Nanobody variants against a bacterial DUF1844 domain-containing protein

Target, a bacterial DUF1844 domain-containing protein: MTDQPTTIDFSTFIFSLGSSALIYLGATPNPQTQKMEKNLDAARQNIEILDLLKEKTKGNLTEDEQKLMDNLLHSLRMNYVEAKNKEETKK

Starting nanobody, numbered sequentially along the chain: QVQLQESGGGLVQAGGSLRLSCTTSGFIEFIFALSWFRQAPGEEREFVGAIRVLRSTTDYADSVKGRFTISRDNAKNTFYLQMNSLKTEDTAVYYCAALLVPFPNPSRPEIYQYWGQGTQVTVSS

The predicted pose of the binder on its target:
């Protein structure tokens, strides 16, 4: 495993969780494996973790951190609903 | 997914300047890094530079450092490559590429799944 960025901060942390959720939604391939790794249960779990972090950090985020958290959650929730609907339609 | 479209290429004399644009759409909030690569005929794709979006941190290949600058316009979802003091060896097709997952070494082209179509830059003497 190559080196991580020199600074790990909250924005990078929640961005990583959002990226993992996006991969589990089947919306983008995993860049290390080059494979789609769709798993809607895992995607939902990552979204729930972000929701929990938002609650536990209420009042403690910078403006940029808050914007990032809100944007990630909004986009992930919309894509989760879409992905869940497609799964049910195919069955 | 992410769609990328380059524009702004053309013919320019050595010593001149040119600004390329990369317009982004789709999952743009997940872009971790936006990179520029170039490819001259018969050569491998060469890293030009990258911007990591979260802190707007930039890195450049040694061959362009001090002459090229990457920037972004958040309102237009567009990234720019400002090319100054152009040389004939800068002649190439220029591509933008997006990475949606944090990765330590964004300079390698094989990790990018999202690429633009490319724009030709020709520098004449």
């Amino acid at each position: 495993m190559t080196d991580q960025p020199t600074t790990i901060d909250f924005s990078t942390f929640i961005f990583s969780l959002g990226s993992s959720a996006l991969i589990y939604l089947g919306a983008t391939p995993n860049p290390q494996t080059q494979k789609m790794e769709k798993n809607l249960d895992a995607a939902r779990q990552n979204i729930e973790i972000l929701d929990l972090l938002k609650e536990k950090t209420k009042g403690n985020l910078t403006e940029d951190e808050q914007k990032l958290m809100d944007n990630l959650l909004h986009s992930l929730r919309m894509n989760y609903v879409e992905a869940k609907n497609k799964e049910e339609t195919k069955k | 997914q992410v769609q990328l479209q380059e524009s702004g290429g053309g013919l320019v004399q050595a010593g001149g300047s040119l600004r390329l644009s990369c317009t982004t759409s789709g999952f743009i909030e997940f872009i971790f890094a936006l990179s520029w690569f170039r490819q001259a005929p018969g050569e491998e794709r060469e890293f030009v530079g990258a911007i990591r979006v979260l802190r707007s941190t930039t890195d450049y290949a040694d061959s362009v450092k001090g002459r090229f600058t990457i920037s972004r316009d958040n309102a237009k979802n567009t990234f720019y490559l400002q090319m100054n003091s152009l040389k004939t060896e800068d002649t190439a097709v220029y591509y933008c590429a997006a990475l949606l997952v944090p990765f330590p070494n964004p300079s390698r082209p094989e990790i990018y799944q999202y690429w633009g179509q490319g724009t030709q830059v020709t520098v004449s003497s």

Every structure, gain, loss and neutral result described here is computed, not measured.

1. The double mutant I31V, L100Y is strongly disfavored by the calculation. In the starting binder, I31 grazes target F15 and the L100 backbone hydrogen-bonds to target S19. The mutant has no reliable pose, and the loss cannot be assigned to either mutation. The start remains the working design.

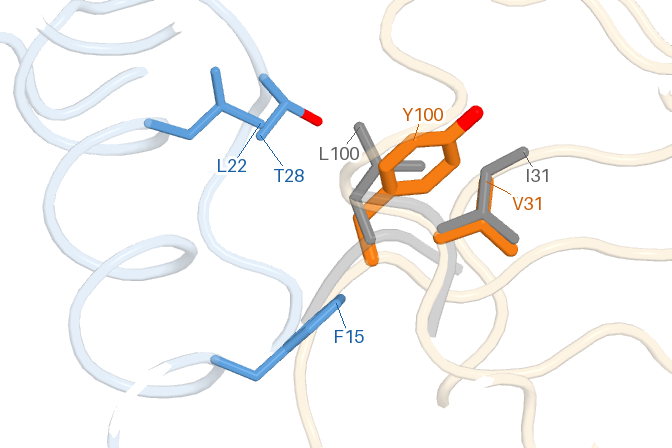
I31V and L100Y near target F15, L22 and T28, with old side chains gray, new ones orange and target residues blue. The close-ups each come from a single predicted structure, whose polar contacts are dashed; the text counts only contacts that most of the models share.

2. R55N is neutral in the calculation and is not kept. This CDR2 arginine forms a salt bridge with target D9, whereas asparagine makes no lasting contact. The bridge therefore seems dispensable in this background.

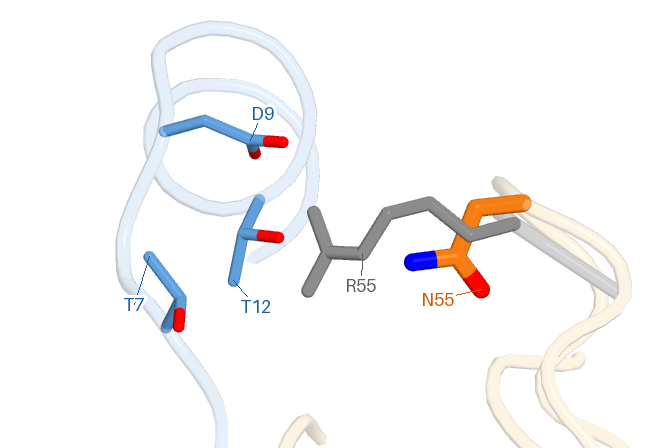
R55N beside target T7, D9 and T12.

3. The calculation strongly disfavors F30S. The CDR1 phenylalanine rests against G18, L22, L72, S75 and L76 on the target's helices, and the serine mutant cannot be placed with confidence. A small polar side chain probably leaves this largely hydrophobic patch uncovered.

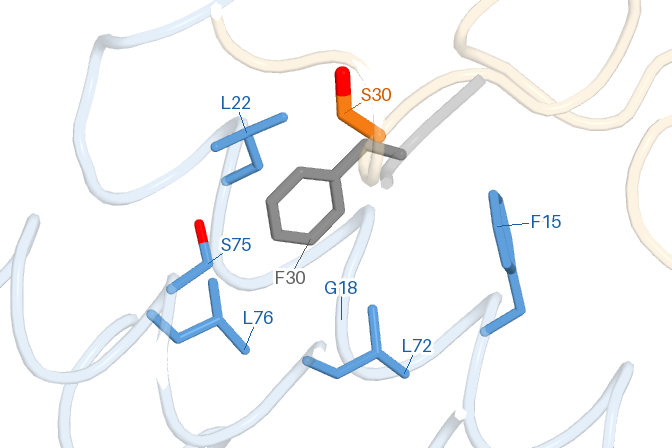
F30S overlaid on the working design's pose, with target G18, L22, L72 and L76.

4. Together, L100D and P102G in CDR3 are strongly disfavored. Binder L100 offers a backbone hydrogen bond to target S19, and P102 lies against target F15 and S16; the mutant has no dependable pose. Burying a charge or loosening the loop with glycine could each be responsible.

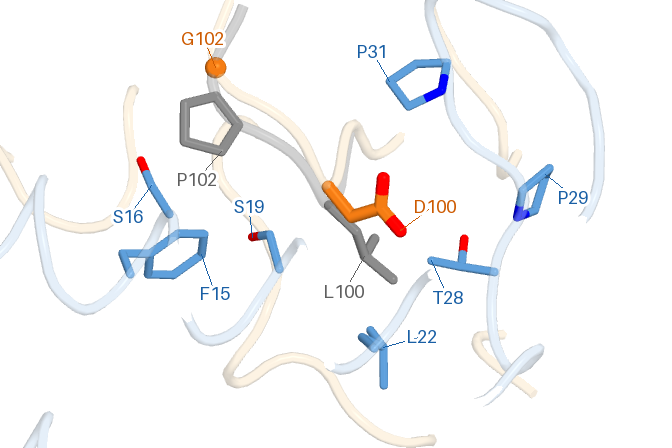
L100D and P102G overlaid on the working design's pose, near target F15, S16 and S19.

5. Y114L is strongly disfavored by the calculation. The CDR3 tyrosine both touches and hydrogen-bonds to target T28, and with leucine the binding mode becomes uncertain. Leucine's side chain cannot hydrogen-bond, so the position may need a polar group, a ring, or both.

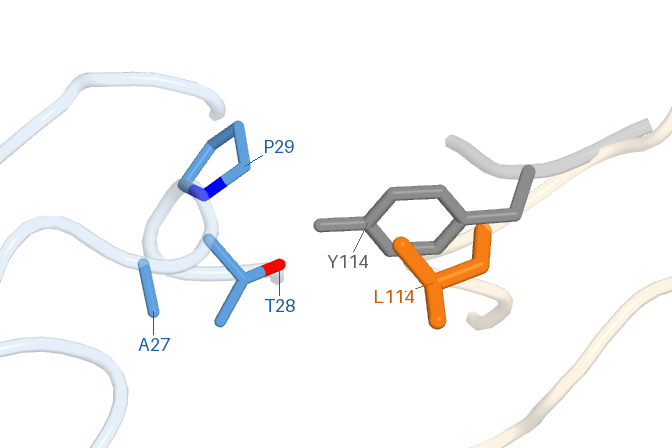
Y114L beside target A27, T28 and P29.

6. The calculation favors N105F with Y114H, and this mutant becomes the working design. Binder N105 only brushes target T2, while F105 settles against target D3. H114 keeps the hydrogen bond to target T28, and binder L100 takes over the packing there, although binder F103 leaves target Q32. The larger surface at 105 may help, but this mutant does not separate the two mutations.

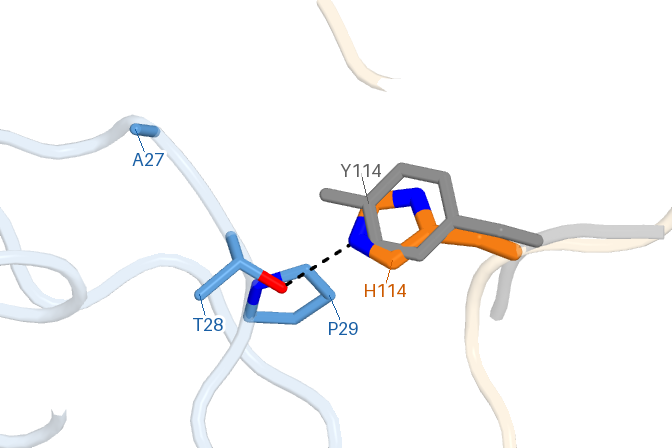
Y114H beside target A27, T28 and P29.

7. F30Y with R55D is strongly disfavored, and no trustworthy pose emerges. Tyrosine would bring a hydroxyl into the leucine-rich target patch that binder F30 covers, while aspartate would replace the salt bridge to target D9 with a like charge. Either could be costly.

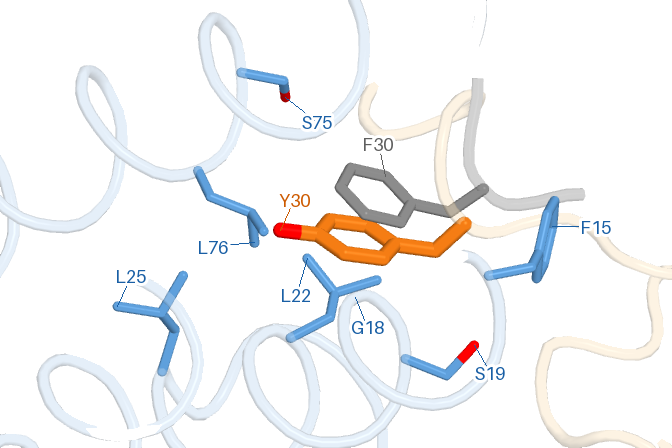
F30Y overlaid on the working design's pose, with target G18, L22, S75 and L76.

8. The CDR1 charge reversal E29R is strongly disfavored. Binder E29 lies against target S75 and hydrogen-bonds to it, whereas the mutant cannot be reliably positioned. Arginine is longer and donates hydrogen bonds rather than accepting them, which may suit this site poorly.

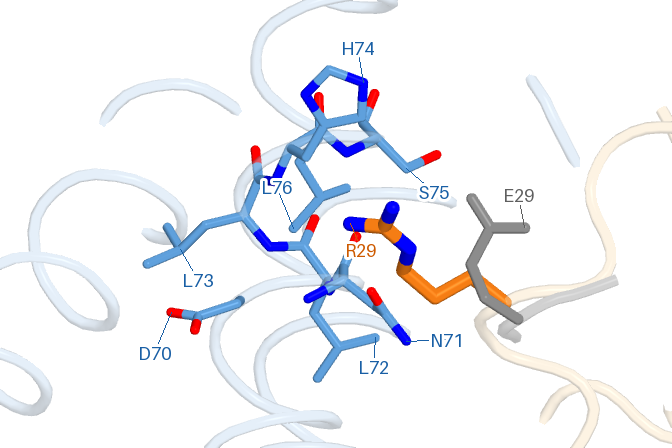
E29R overlaid on the working design's pose, along target D70 to L76.

9. P106V is strongly favored by the calculation and joins the working design. The CDR3 proline has no lasting target contact, but valine hydrogen-bonds to target D3 through its backbone. Binder R52 gains a salt bridge to D3 and a hydrogen bond to target T6, and binder D59 also meets D3. Replacing proline supplies a backbone NH, which plausibly helps anchor the target's N-terminal segment.

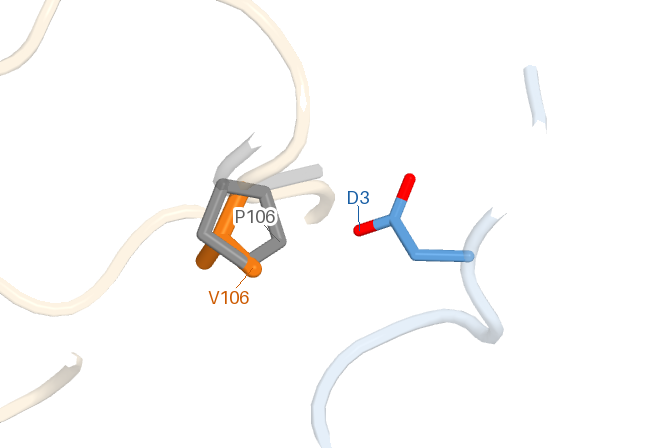
P106V beside target D3.

10. The calculation strongly disfavors F30L with F105S. Binder L30 still reaches target L22, L72 and L76 but not G18 or S75, and neighboring binder E29 also loses S75. S105 trades packing on target M1, D3, Q4 and P5 for a hydrogen bond to D3. Both positions cover less surface, a likely source of the loss.

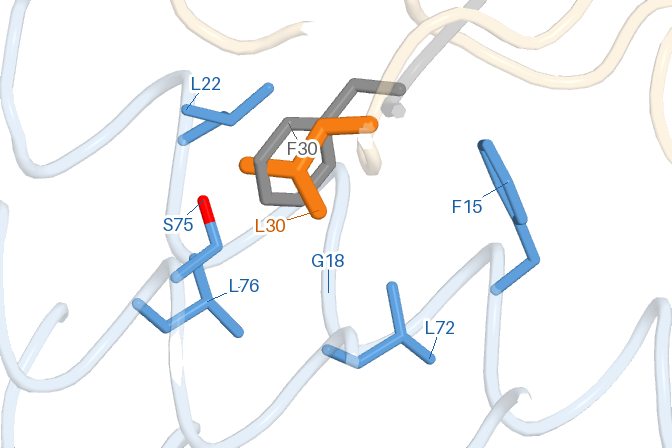
F30L among target G18, L22, L72, S75 and L76.

11. F32D combined with F105R is strongly disfavored. In CDR1, D32 keeps target F15 but loses T6, while binder R105 retains only target D3. Binder R52 gives up its bonds to target D3 and T6. Charged residues appear to be poor substitutes for one or both rings, despite new contacts between binder D59 and target T2.

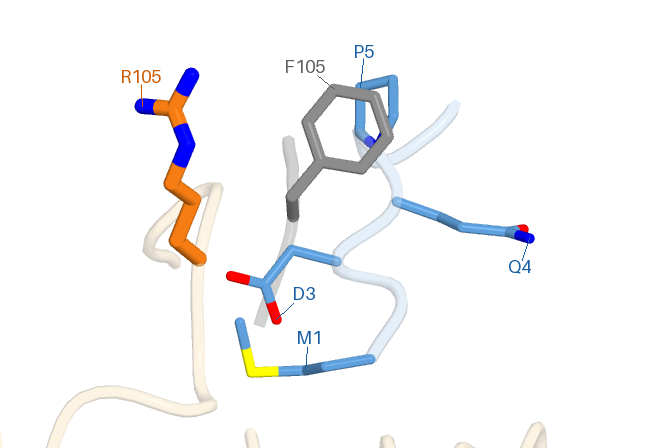
F105R beside target M1, D3, Q4 and P5.

12. E29L with the reversion H114Y is disfavored. Binder L29 touches target N71 instead of hydrogen-bonding to S75, while Y114 preserves the bond to target T28. Binder F27 and Q113 lose packing on target L22 and P29, respectively. The missing S75 bond is a plausible cause, though the reversion may contribute.

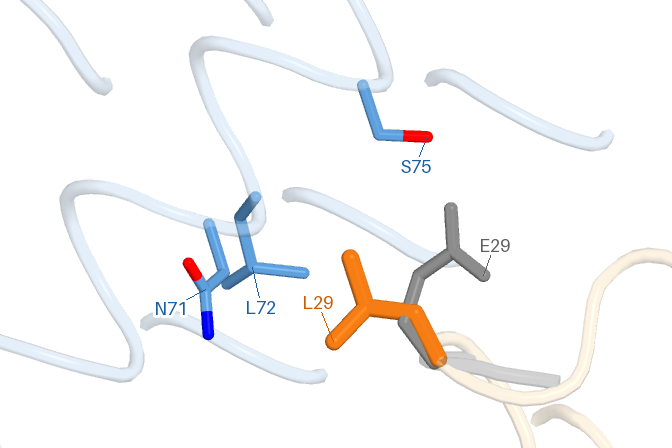
E29L near target N71, L72 and S75.

13. The calculation disfavors F32Y. Tyrosine stays on target F15 but leaves T6, and binder R52 loses its salt bridge to target D3 and its hydrogen bond to T6. The added hydroxyl may disturb this polar network.

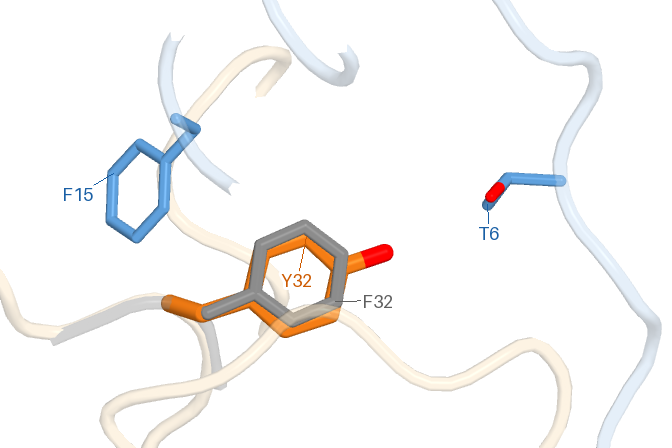
F32Y with target T6 and F15.

14. Paired, R55Q and P102N are strongly disfavored. Binder Q55 loses the salt bridge to target D9 and only skims T7. N102 replaces proline's packing on target T12, F15 and S16 with hydrogen bonds to S16 and the T12 backbone. Since R55N is neutral in the starting background, P102N is the likelier cause, though it is not tested alone.

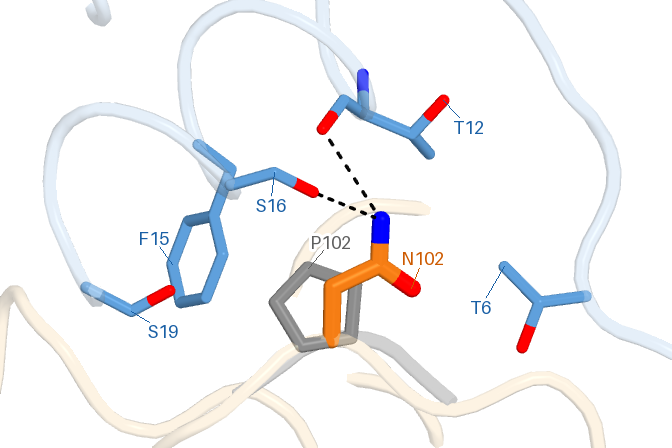
P102N beside target T12, F15 and S16.

15. On its own, F105S is disfavored. Serine makes no persistent contact where phenylalanine spans target M1, D3, Q4 and P5, and binder P104 loses a hydrogen bond to target T6. This supports a role for the ring. The drop is smaller than in mutant 10, suggesting that F30L adds its own cost there.

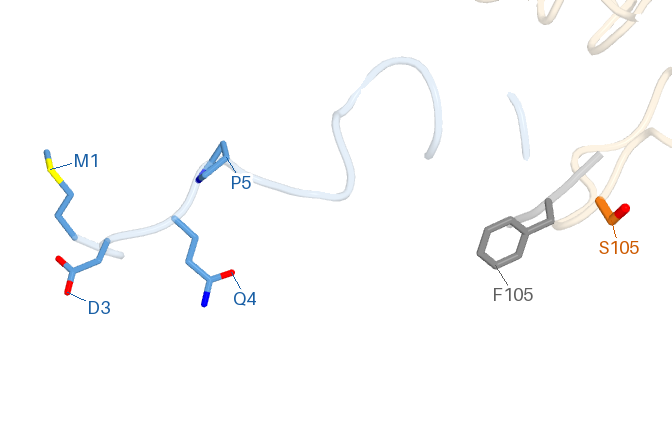
F105S beside target M1, D3, Q4 and P5.

16. P104L is favored by the calculation and is carried into the working design. Leucine preserves this CDR3 position's backbone hydrogen bonds to target T6 and adds packing against target P5 and I8. Binder R52 now also rests against T6. The longer nonpolar side chain seems to reach surface that proline cannot.

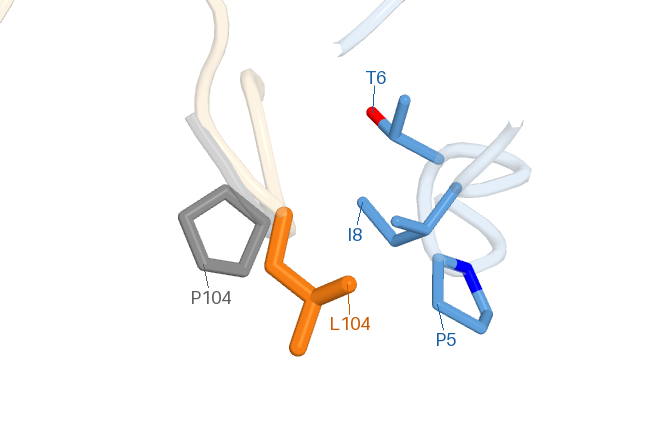
P104L near target P5, T6 and I8.

17. F32L comes out strongly disfavored. Leucine holds target F15 but not T6, and binder L54, L100 and P102 lose packing on target L68, T28 and T12, respectively. Hydrophobicity alone appears insufficient; the ring's size and flat shape may help seat the surrounding loops.

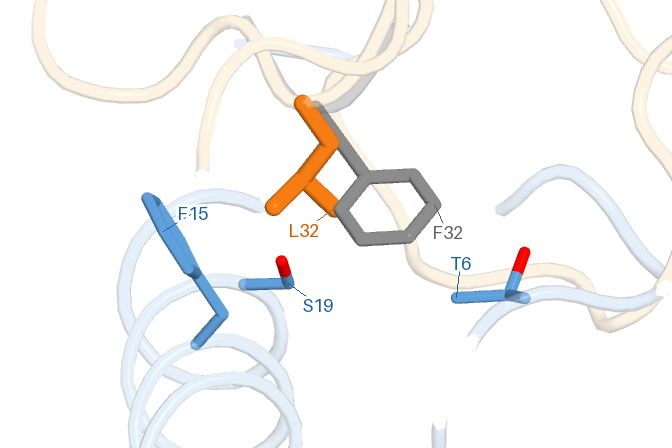
F32L with target T6, F15 and S19.

18. The calculation strongly disfavors F32H. Histidine makes only glancing contact with target T6 and F15, and binder L54 loses target L68. Taken with the tyrosine and leucine results, this smaller, more polar ring points to a specific preference for phenylalanine.

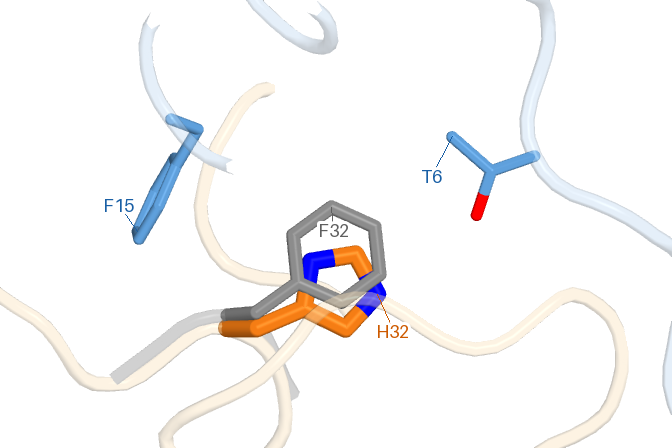
F32H with target T6 and F15.

19. L100V with Y112T, both in CDR3, is disfavored. V100 still touches target T28 but lacks the backbone hydrogen bond to S19. T112 gains a backbone hydrogen bond to target Q34, which tyrosine only grazes, while binder L54 loses target L68. Valine's branching near the backbone may shift the loop, but neither mutation is isolated.

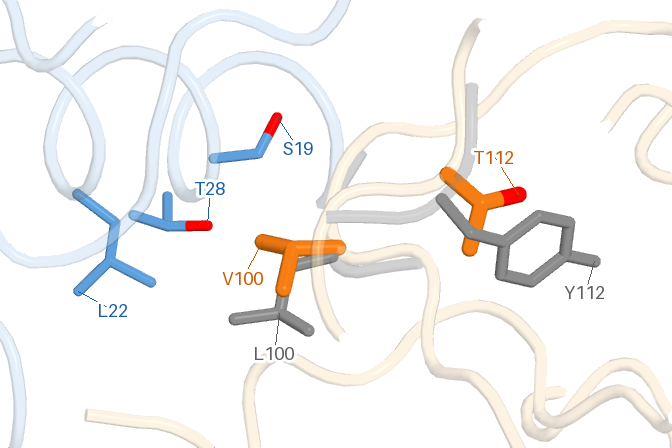
L100V and Y112T, with target S19, L22 and T28.

The best design overall is mutant 16, which carries P104L, N105F, P106V and Y114H. The calculation strongly favors it over the start and predicts its interface with confidence.

Final sequence: QVQLQESGGGLVQAGGSLRLSCTTSGFIEFIFALSWFRQAPGEEREFVGAIRVLRSTTDYADSVKGRFTISRDNAKNTFYLQMNSLKTEDTAVYYCAALLVPFLFVSRPEIYQHWGQGTQVTVSS

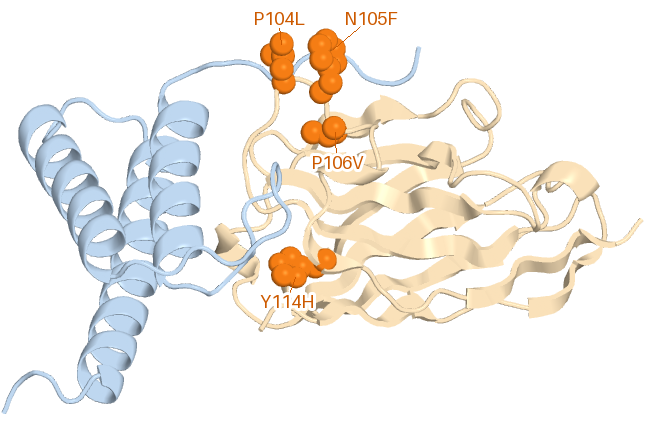
The final complex, with the target pale blue, the binder pale orange and the side chains changed by P104L, N105F, P106V and Y114H as orange spheres.

The predictions favor a binder that covers the target's helices with nonpolar side chains while holding its N-terminal segment with CDR3. On the helices, they prefer phenylalanine at binder position 30, against target L22, L72 and L76, and at 32, against target F15 and the N-terminal T6. Along the N-terminal segment, they favor leucine at binder 104, phenylalanine at 105 and a residue with a free backbone NH, here valine, at 106, supported by binder R52 bonding to target D3 and T6.

Elsewhere, the favored designs keep binder E29 for target S75 and a hydrogen-bonding ring at 114 for target T28. Binder L100 and P102 also look worth preserving, although that evidence comes only from double mutants. The predictions argue against shrinking binder F30, replacing F32 even with close relatives, and placing arginine at 29, serine at 105 or leucine at 114. Mutants that exchange broad packing for new hydrogen bonds are also disfavored.